Student: The target is a GIY-YIG domain-containing protein from an Omnitrophica bacterium.

Target sequence: MASLNMQGPYVLVPDKIDEVVPAKTPGNYAIGYVADSDFIVRYVGRASTDLNRELKGMVYRLSDCLFFKFSMAKSSKEAFKKECINYHDFGGNTQLKNTGHPVRRNGEEDWKCPCCDV

Starting nanobody, numbered sequentially: QVQLQESGGGLVQPGGSLRLSCAASGSISNIVIMGWYRQDPGKGRELVALINRASATYYAGSVKGRFTISRDNAKNTVYLEMSSLKPEDTAVYYCNALTREGRYGYYDFWGQGTQVTVSS

Tutor: All structures here are modeled, so every effect on binding is a prediction rather than a measurement.

Student: What does Ile28→Thr do in the binder's CDR1, where the isoleucine has no steady target contact?

Tutor: Predicted affinity is about the same. Threonine makes no steady contact either, which probably explains the tolerance. The starting design remains the current lead.

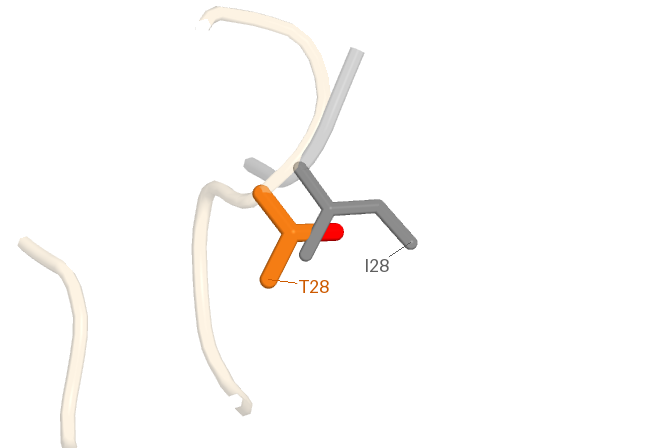
Binder Ile28→Thr has no target residue close enough to draw; close-ups show old side chains gray, new ones orange and target residues blue. Dashes in these pictures mark polar contacts in a single prediction; the text counts only contacts that most of the models share.

Student: And Ile33→Val? This CDR1 isoleucine only grazes target Leu12, Val13 and Val59.

Tutor: Predicted affinity is far lower, so the lead stays. No reliable pose emerges. Valine is just one carbon shorter, but isoleucine may fill space that matters more than its light contacts suggest.

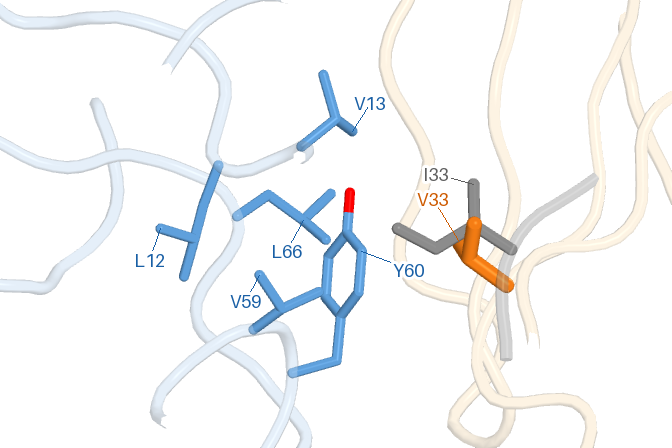
Binder Ile33→Val with target Leu12, Val13, Val59, Tyr60 and Leu66.

Student: In CDR3, Asp108 sits near target Asp15. What about Asp108→Asn?

Tutor: Predicted affinity increases, and this variant becomes the current lead. Asn108 brushes target Asp15, and binder Asn52 gains packing against target Leu66. A neutral amide of similar shape probably relieves repulsion between the two negative charges.

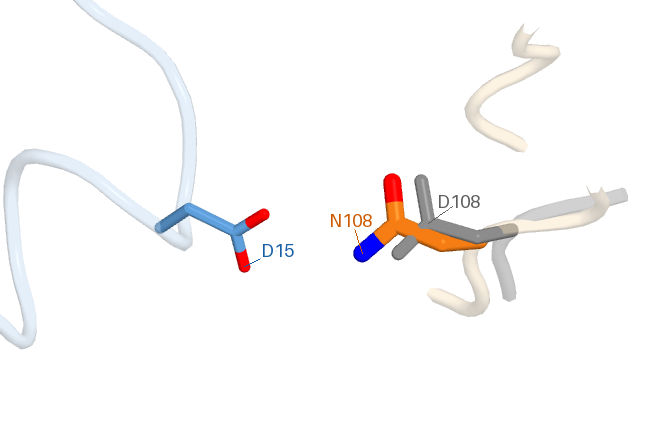
Binder Asp108→Asn with target Asp15.

Student: Next is Asn30→Gly/Arg100→Tyr/Tyr106→Phe. Asn30 has no steady contact, and Arg100 lies near the like-charged target Arg61. Tyr106 packs against target Pro14, Lys56 and Val59, hydrogen-bonding to the backbone of the last two.

Tutor: The combination is predicted to destabilize the complex greatly and is dropped. Phe106 keeps the packing but has no hydroxyl for those bonds, while Gly30 and Tyr100 make no steady contact. Binder Asn52 loses target Tyr60, and binder Tyr104 loses target Arg53 and Gly57. Any of the three substitutions could be responsible.

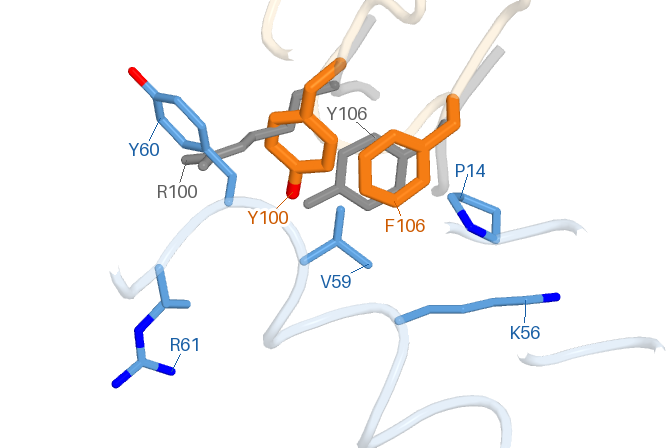
Binder Tyr106→Phe and Arg100→Tyr with target Pro14, Lys56, Val59, Tyr60 and Arg61.

Student: How about Ile28→Thr/Ala54→Gly/Tyr106→His? Ile28 is free of the target, Ala54 in CDR2 skims target Tyr60 and Ser63, and Tyr106 has those same contacts.

Tutor: Predicted affinity is higher, and all three enter the current lead. Thr28 stays free, Gly54 skims target Ser63, and His106 packs only on target Pro14. Binder Ala56 gains target Asp64. Glycine may let CDR2 settle closer, though it is not tested alone. The hydrogen bonds from position 106 appear dispensable here.

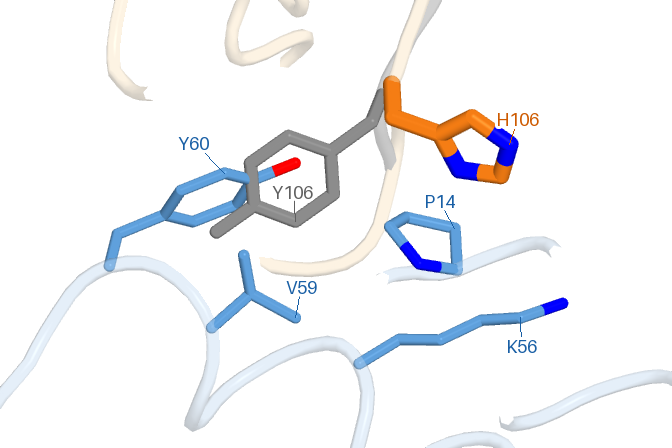
Binder Tyr106→His with target Pro14, Lys56, Val59 and Tyr60.

Student: Then comes Glu101→Leu/His106→Tyr/Tyr107→Glu, all in CDR3. Only His106 has a steady partner, target Pro14.

Tutor: Predicted affinity hardly moves, so the lead is unchanged. Tyr106 again packs on target Pro14, Lys56 and Val59 and bonds to the Lys56 backbone, while Leu101 and Glu107 make no steady contact. The added contacts bring no evident gain.

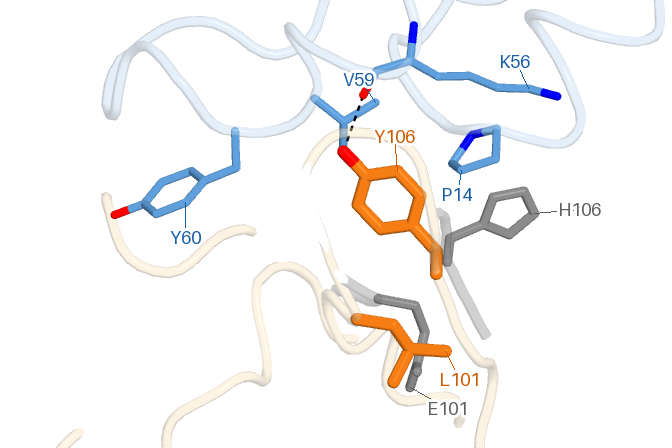
Binder His106→Tyr and Glu101→Leu with target Pro14, Lys56, Val59 and Tyr60.

Student: What of Thr99→Val/Gly105→Asp/His106→Tyr? Again, only the histidine steadily touches the target, at Pro14.

Tutor: This set is predicted to stabilize the complex and becomes the current lead. Tyr106 makes the same contacts as in the previous variant and also reaches target Tyr60. Val99 and Asp105 have no steady partners but might shape the loop. Since tyrosine brought no net gain before, it cannot take the credit alone.

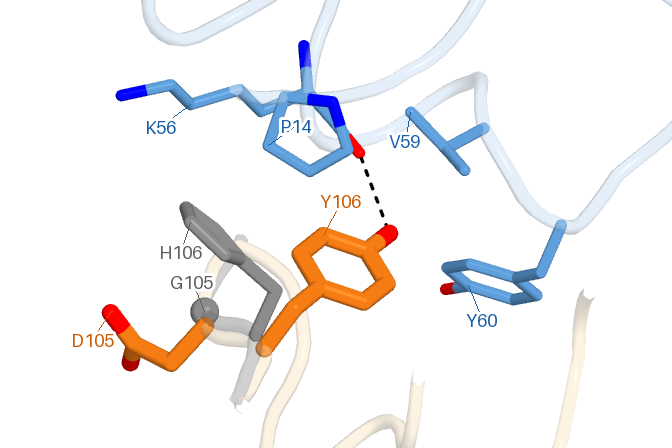
Binder His106→Tyr and Gly105→Asp with target Pro14, Lys56, Val59 and Tyr60.

Student: Binder Ala56 in CDR2 rests against target Asp64 and Cys65. What happens with Ala56→Leu?

Tutor: Predicted affinity decreases sharply, and alanine stays. Leucine keeps both contacts and adds target Leu66, but binder Ile33 loses Leu66 and binder Tyr106 loses target Tyr60. The extra bulk seems to disturb packing elsewhere.

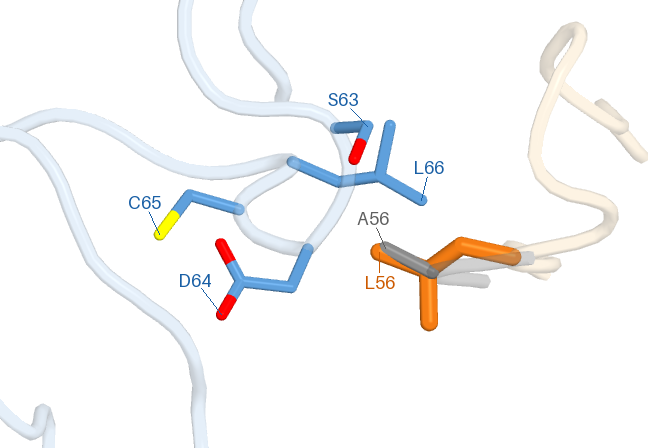
Binder Ala56→Leu with target Ser63, Asp64, Cys65 and Leu66.

Student: And Ala56→Val, at that same spot against target Asp64 and Cys65?

Tutor: It too is predicted to be very harmful and is rejected. Valine packs on target Asp64 and Leu66. Binder Asn52 loses its bond to the target Cys65 backbone, Ile33 loses target Leu66, and Arg100 stops packing on target Tyr60. Binder residues 52 to 54 gain contacts with Tyr60, suggesting that even a small branched side chain displaces CDR2.

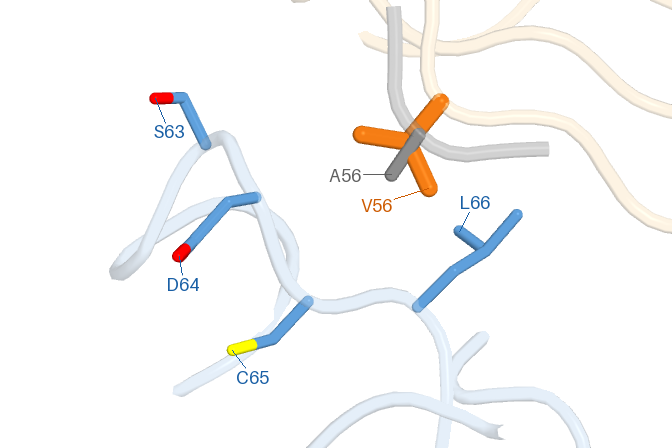
Binder Ala56→Val with target Ser63, Asp64, Cys65 and Leu66.

Student: Leu50, also in CDR2, lightly touches target Val11, Val13 and Leu66. How does Leu50→Phe fare?

Tutor: Predicted affinity is much lower, so leucine remains. The ring packs against all three hydrophobic residues, but binder Ile33 and Asn52 lose target Leu66, and Asn52 loses its bond to target Cys65. CDR2 again picks up target Tyr60. The chemistry suits this patch, but the ring is probably too large.

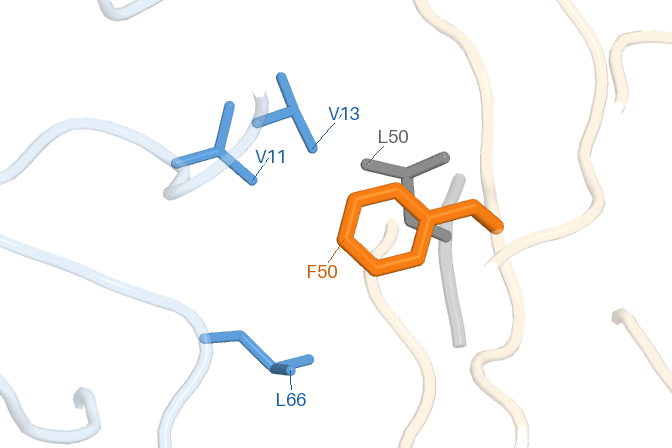
Binder Leu50→Phe with target Val11, Val13 and Leu66.

Student: Consider Val32→Ala/Ala56→Pro/Arg100→Lys. Val32 in CDR1 packs on target Tyr60, Ala56 on target Asp64 and Cys65, and Arg100 now both packs on and hydrogen-bonds to Tyr60.

Tutor: Predicted affinity decreases steeply, and the lead holds. There is no trustworthy pose to read contacts from. Two partners of target Tyr60 change while proline constrains the CDR2 backbone, so the causes cannot be separated.

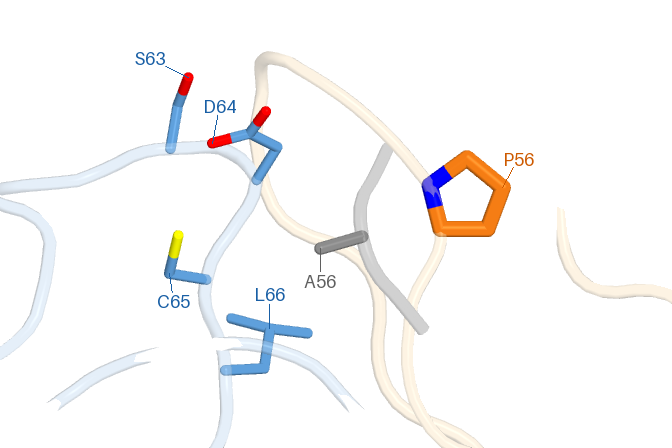
Binder Ala56→Pro with target Ser63, Asp64, Cys65 and Leu66.

Student: What about Ala56→Phe/Arg103→Asn/Asn108→Ser? Ala56 meets target Asp64 and Cys65, Arg103 in CDR3 grazes target Lys56, Gly57 and Tyr60, and Asn108 brushes target Asp15.

Tutor: Strong destabilization is predicted, and none is kept. Phe56 packs on target Ser63, Asp64 and Leu66, and binder Ile33 again loses Leu66. Asn103 grazes target Lys56, Gly57 and Arg61, while Ser108 has no steady contact. Bulk at binder position 56 is a plausible cause, given the leucine and valine variants, but is not isolated here.

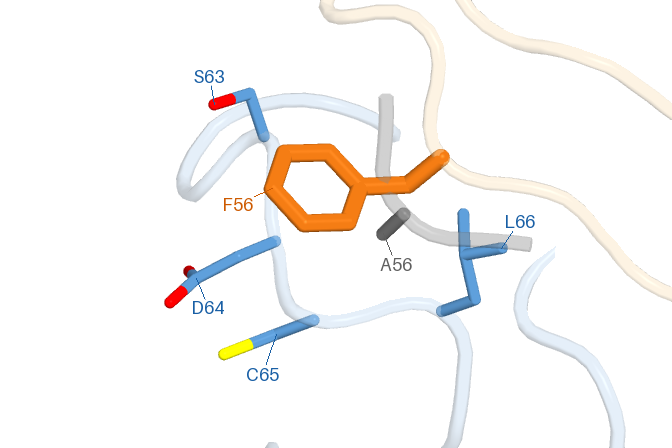
Binder Ala56→Phe with target Ser63, Asp64, Cys65 and Leu66.

Student: And Glu101→Leu/Tyr107→Glu/Asn108→Ser, where the only existing contact is Asn108 brushing target Asp15?

Tutor: Together they are predicted to be harmless, with no gain to displace the lead. None of the new residues steadily touches the target. This suggests position 108 benefits more from lacking a negative charge than from asparagine itself.

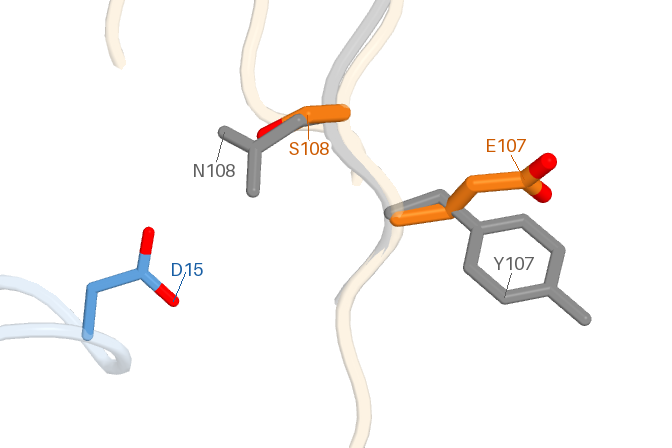
Binder Asn108→Ser and Tyr107→Glu with target Asp15.

Student: Next, Asn52→Gly/Arg103→Gln/Asn108→Gly. Asn52 hydrogen-bonds to the backbone of target Ser63 and Cys65 and packs on Leu66. Arg103 and Asn108 have the light contacts already described.

Tutor: Predicted affinity is far lower, leaving the lead in place. Gly52 loses both bonds and only skims target Leu66, and binder Ala56 trades target Cys65 for Leu66. Gln103 keeps arginine's light contacts, and Gly108 has no steady one. Losing the Asn52 amide is the likeliest cause, though the other two may contribute.

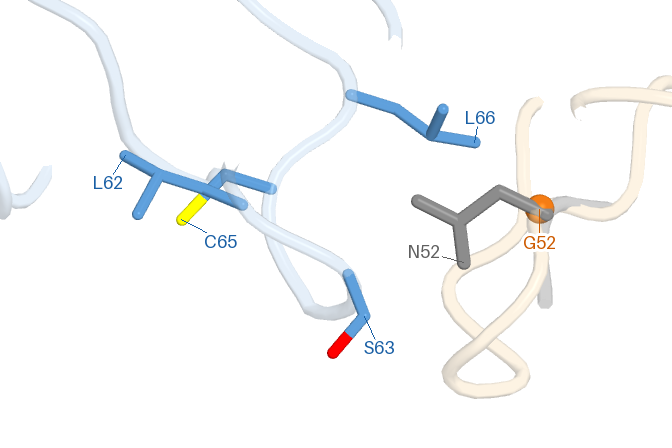
Binder Asn52→Gly with target Leu62, Ser63, Cys65 and Leu66.

Student: What does Arg100→Leu do alone, given arginine's packing and hydrogen bond with target Tyr60?

Tutor: Predicted affinity decreases, so arginine stays. Leucine still packs on Tyr60 but cannot form that bond. Binder Tyr104 gains target Lys56, but Tyr106 loses target Tyr60, and Asn52 loses its target Ser63 bond and Leu66 packing. Arginine's polar tip probably helps hold the arrangement.

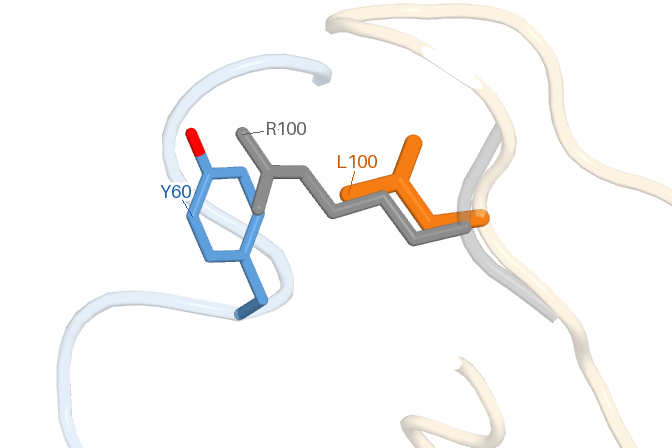
Binder Arg100→Leu with target Tyr60.

Student: Ser55 in CDR2 just touches target Ser63. Does Ser55→Asp matter?

Tutor: Predicted affinity is essentially unchanged, and the lead remains. Aspartate touches Ser63 just as lightly, although binder Asn52 loses its bond to that residue. Position 55 probably lies far enough toward the edge to accept a charge.

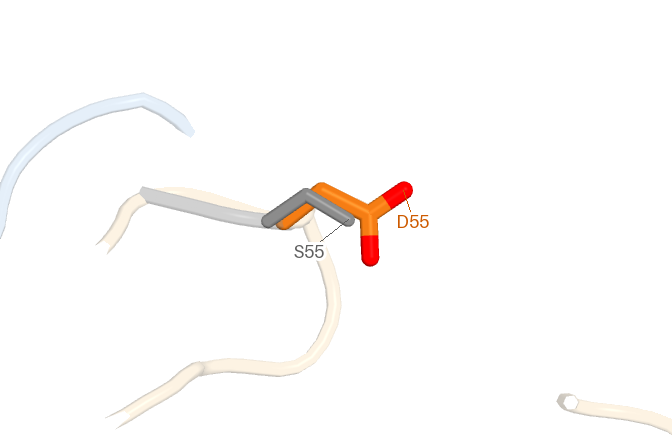
Binder Ser55→Asp, with no target residue close enough to draw.

Student: And Gly54→Glu? The glycine's backbone hydrogen-bonds to that of target Ser63.

Tutor: The substitution is predicted to be highly harmful and is not kept. Glutamate packs on Ser63 without the backbone bond. Binder Asn52 loses its bond to target Cys65, Ala56 shifts from Cys65 to Leu66, and Ile33 loses Leu66. A long, charged side chain seems to prevent CDR2 from fitting closely.

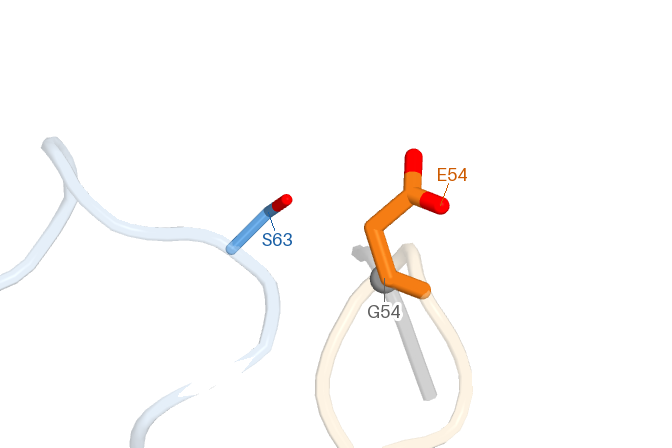
Binder Gly54→Glu with target Ser63.

Student: Which design is best overall?

Tutor: The current lead, carrying Ile28→Thr/Ala54→Gly/Thr99→Val/Gly105→Asp/Asp108→Asn. Its predicted affinity is far higher than the starting design's, and its interface is modeled with confidence.

Final sequence: QVQLQESGGGLVQPGGSLRLSCAASGSTSNIVIMGWYRQDPGKGRELVALINRGSATYYAGSVKGRFTISRDNAKNTVYLEMSSLKPEDTAVYYCNALVREGRYDYYNFWGQGTQVTVSS

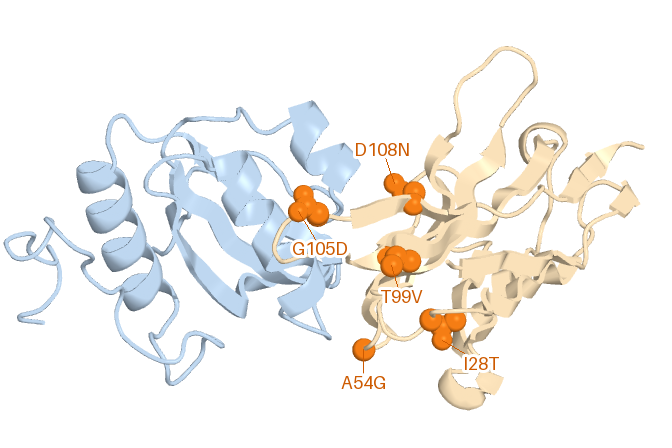
The whole final complex, with the target pale blue, the binder pale orange and side chains that differ from the start as orange spheres.

Student: So what does this target want from a binder?

Tutor: The predictions favor a compact CDR2 against the target's Ser63 to Cys65 loop, with binder Asn52 bonding to the backbone, glycine at 54 and alanine at 56. At the neighboring hydrophobic patch, they favor binder Ile33 on target Leu66 and leucine at 50, while binder Tyr58 packs on target Val11 and Phe67 but is never varied.

Along the target's helices, binder Val32 and Arg100 meet Tyr60, with arginine's hydrogen-bonding side chain preferred over leucine. Binder Leu98 covers target Pro14, and binder Tyr104 covers target Arg53 and Gly57. Binder Tyr106 spans target Pro14, Lys56, Val59 and Tyr60, though histidine also serves there. Position 108 does best neutral, beside target Asp15.

Binder positions 28, 55, 101 and 107 appear tolerant. The predictions argue against shortening Ile33, placing an acid at 108, or adding bulk at 50, 54 or 56, where new local contacts come at the expense of the surrounding fit.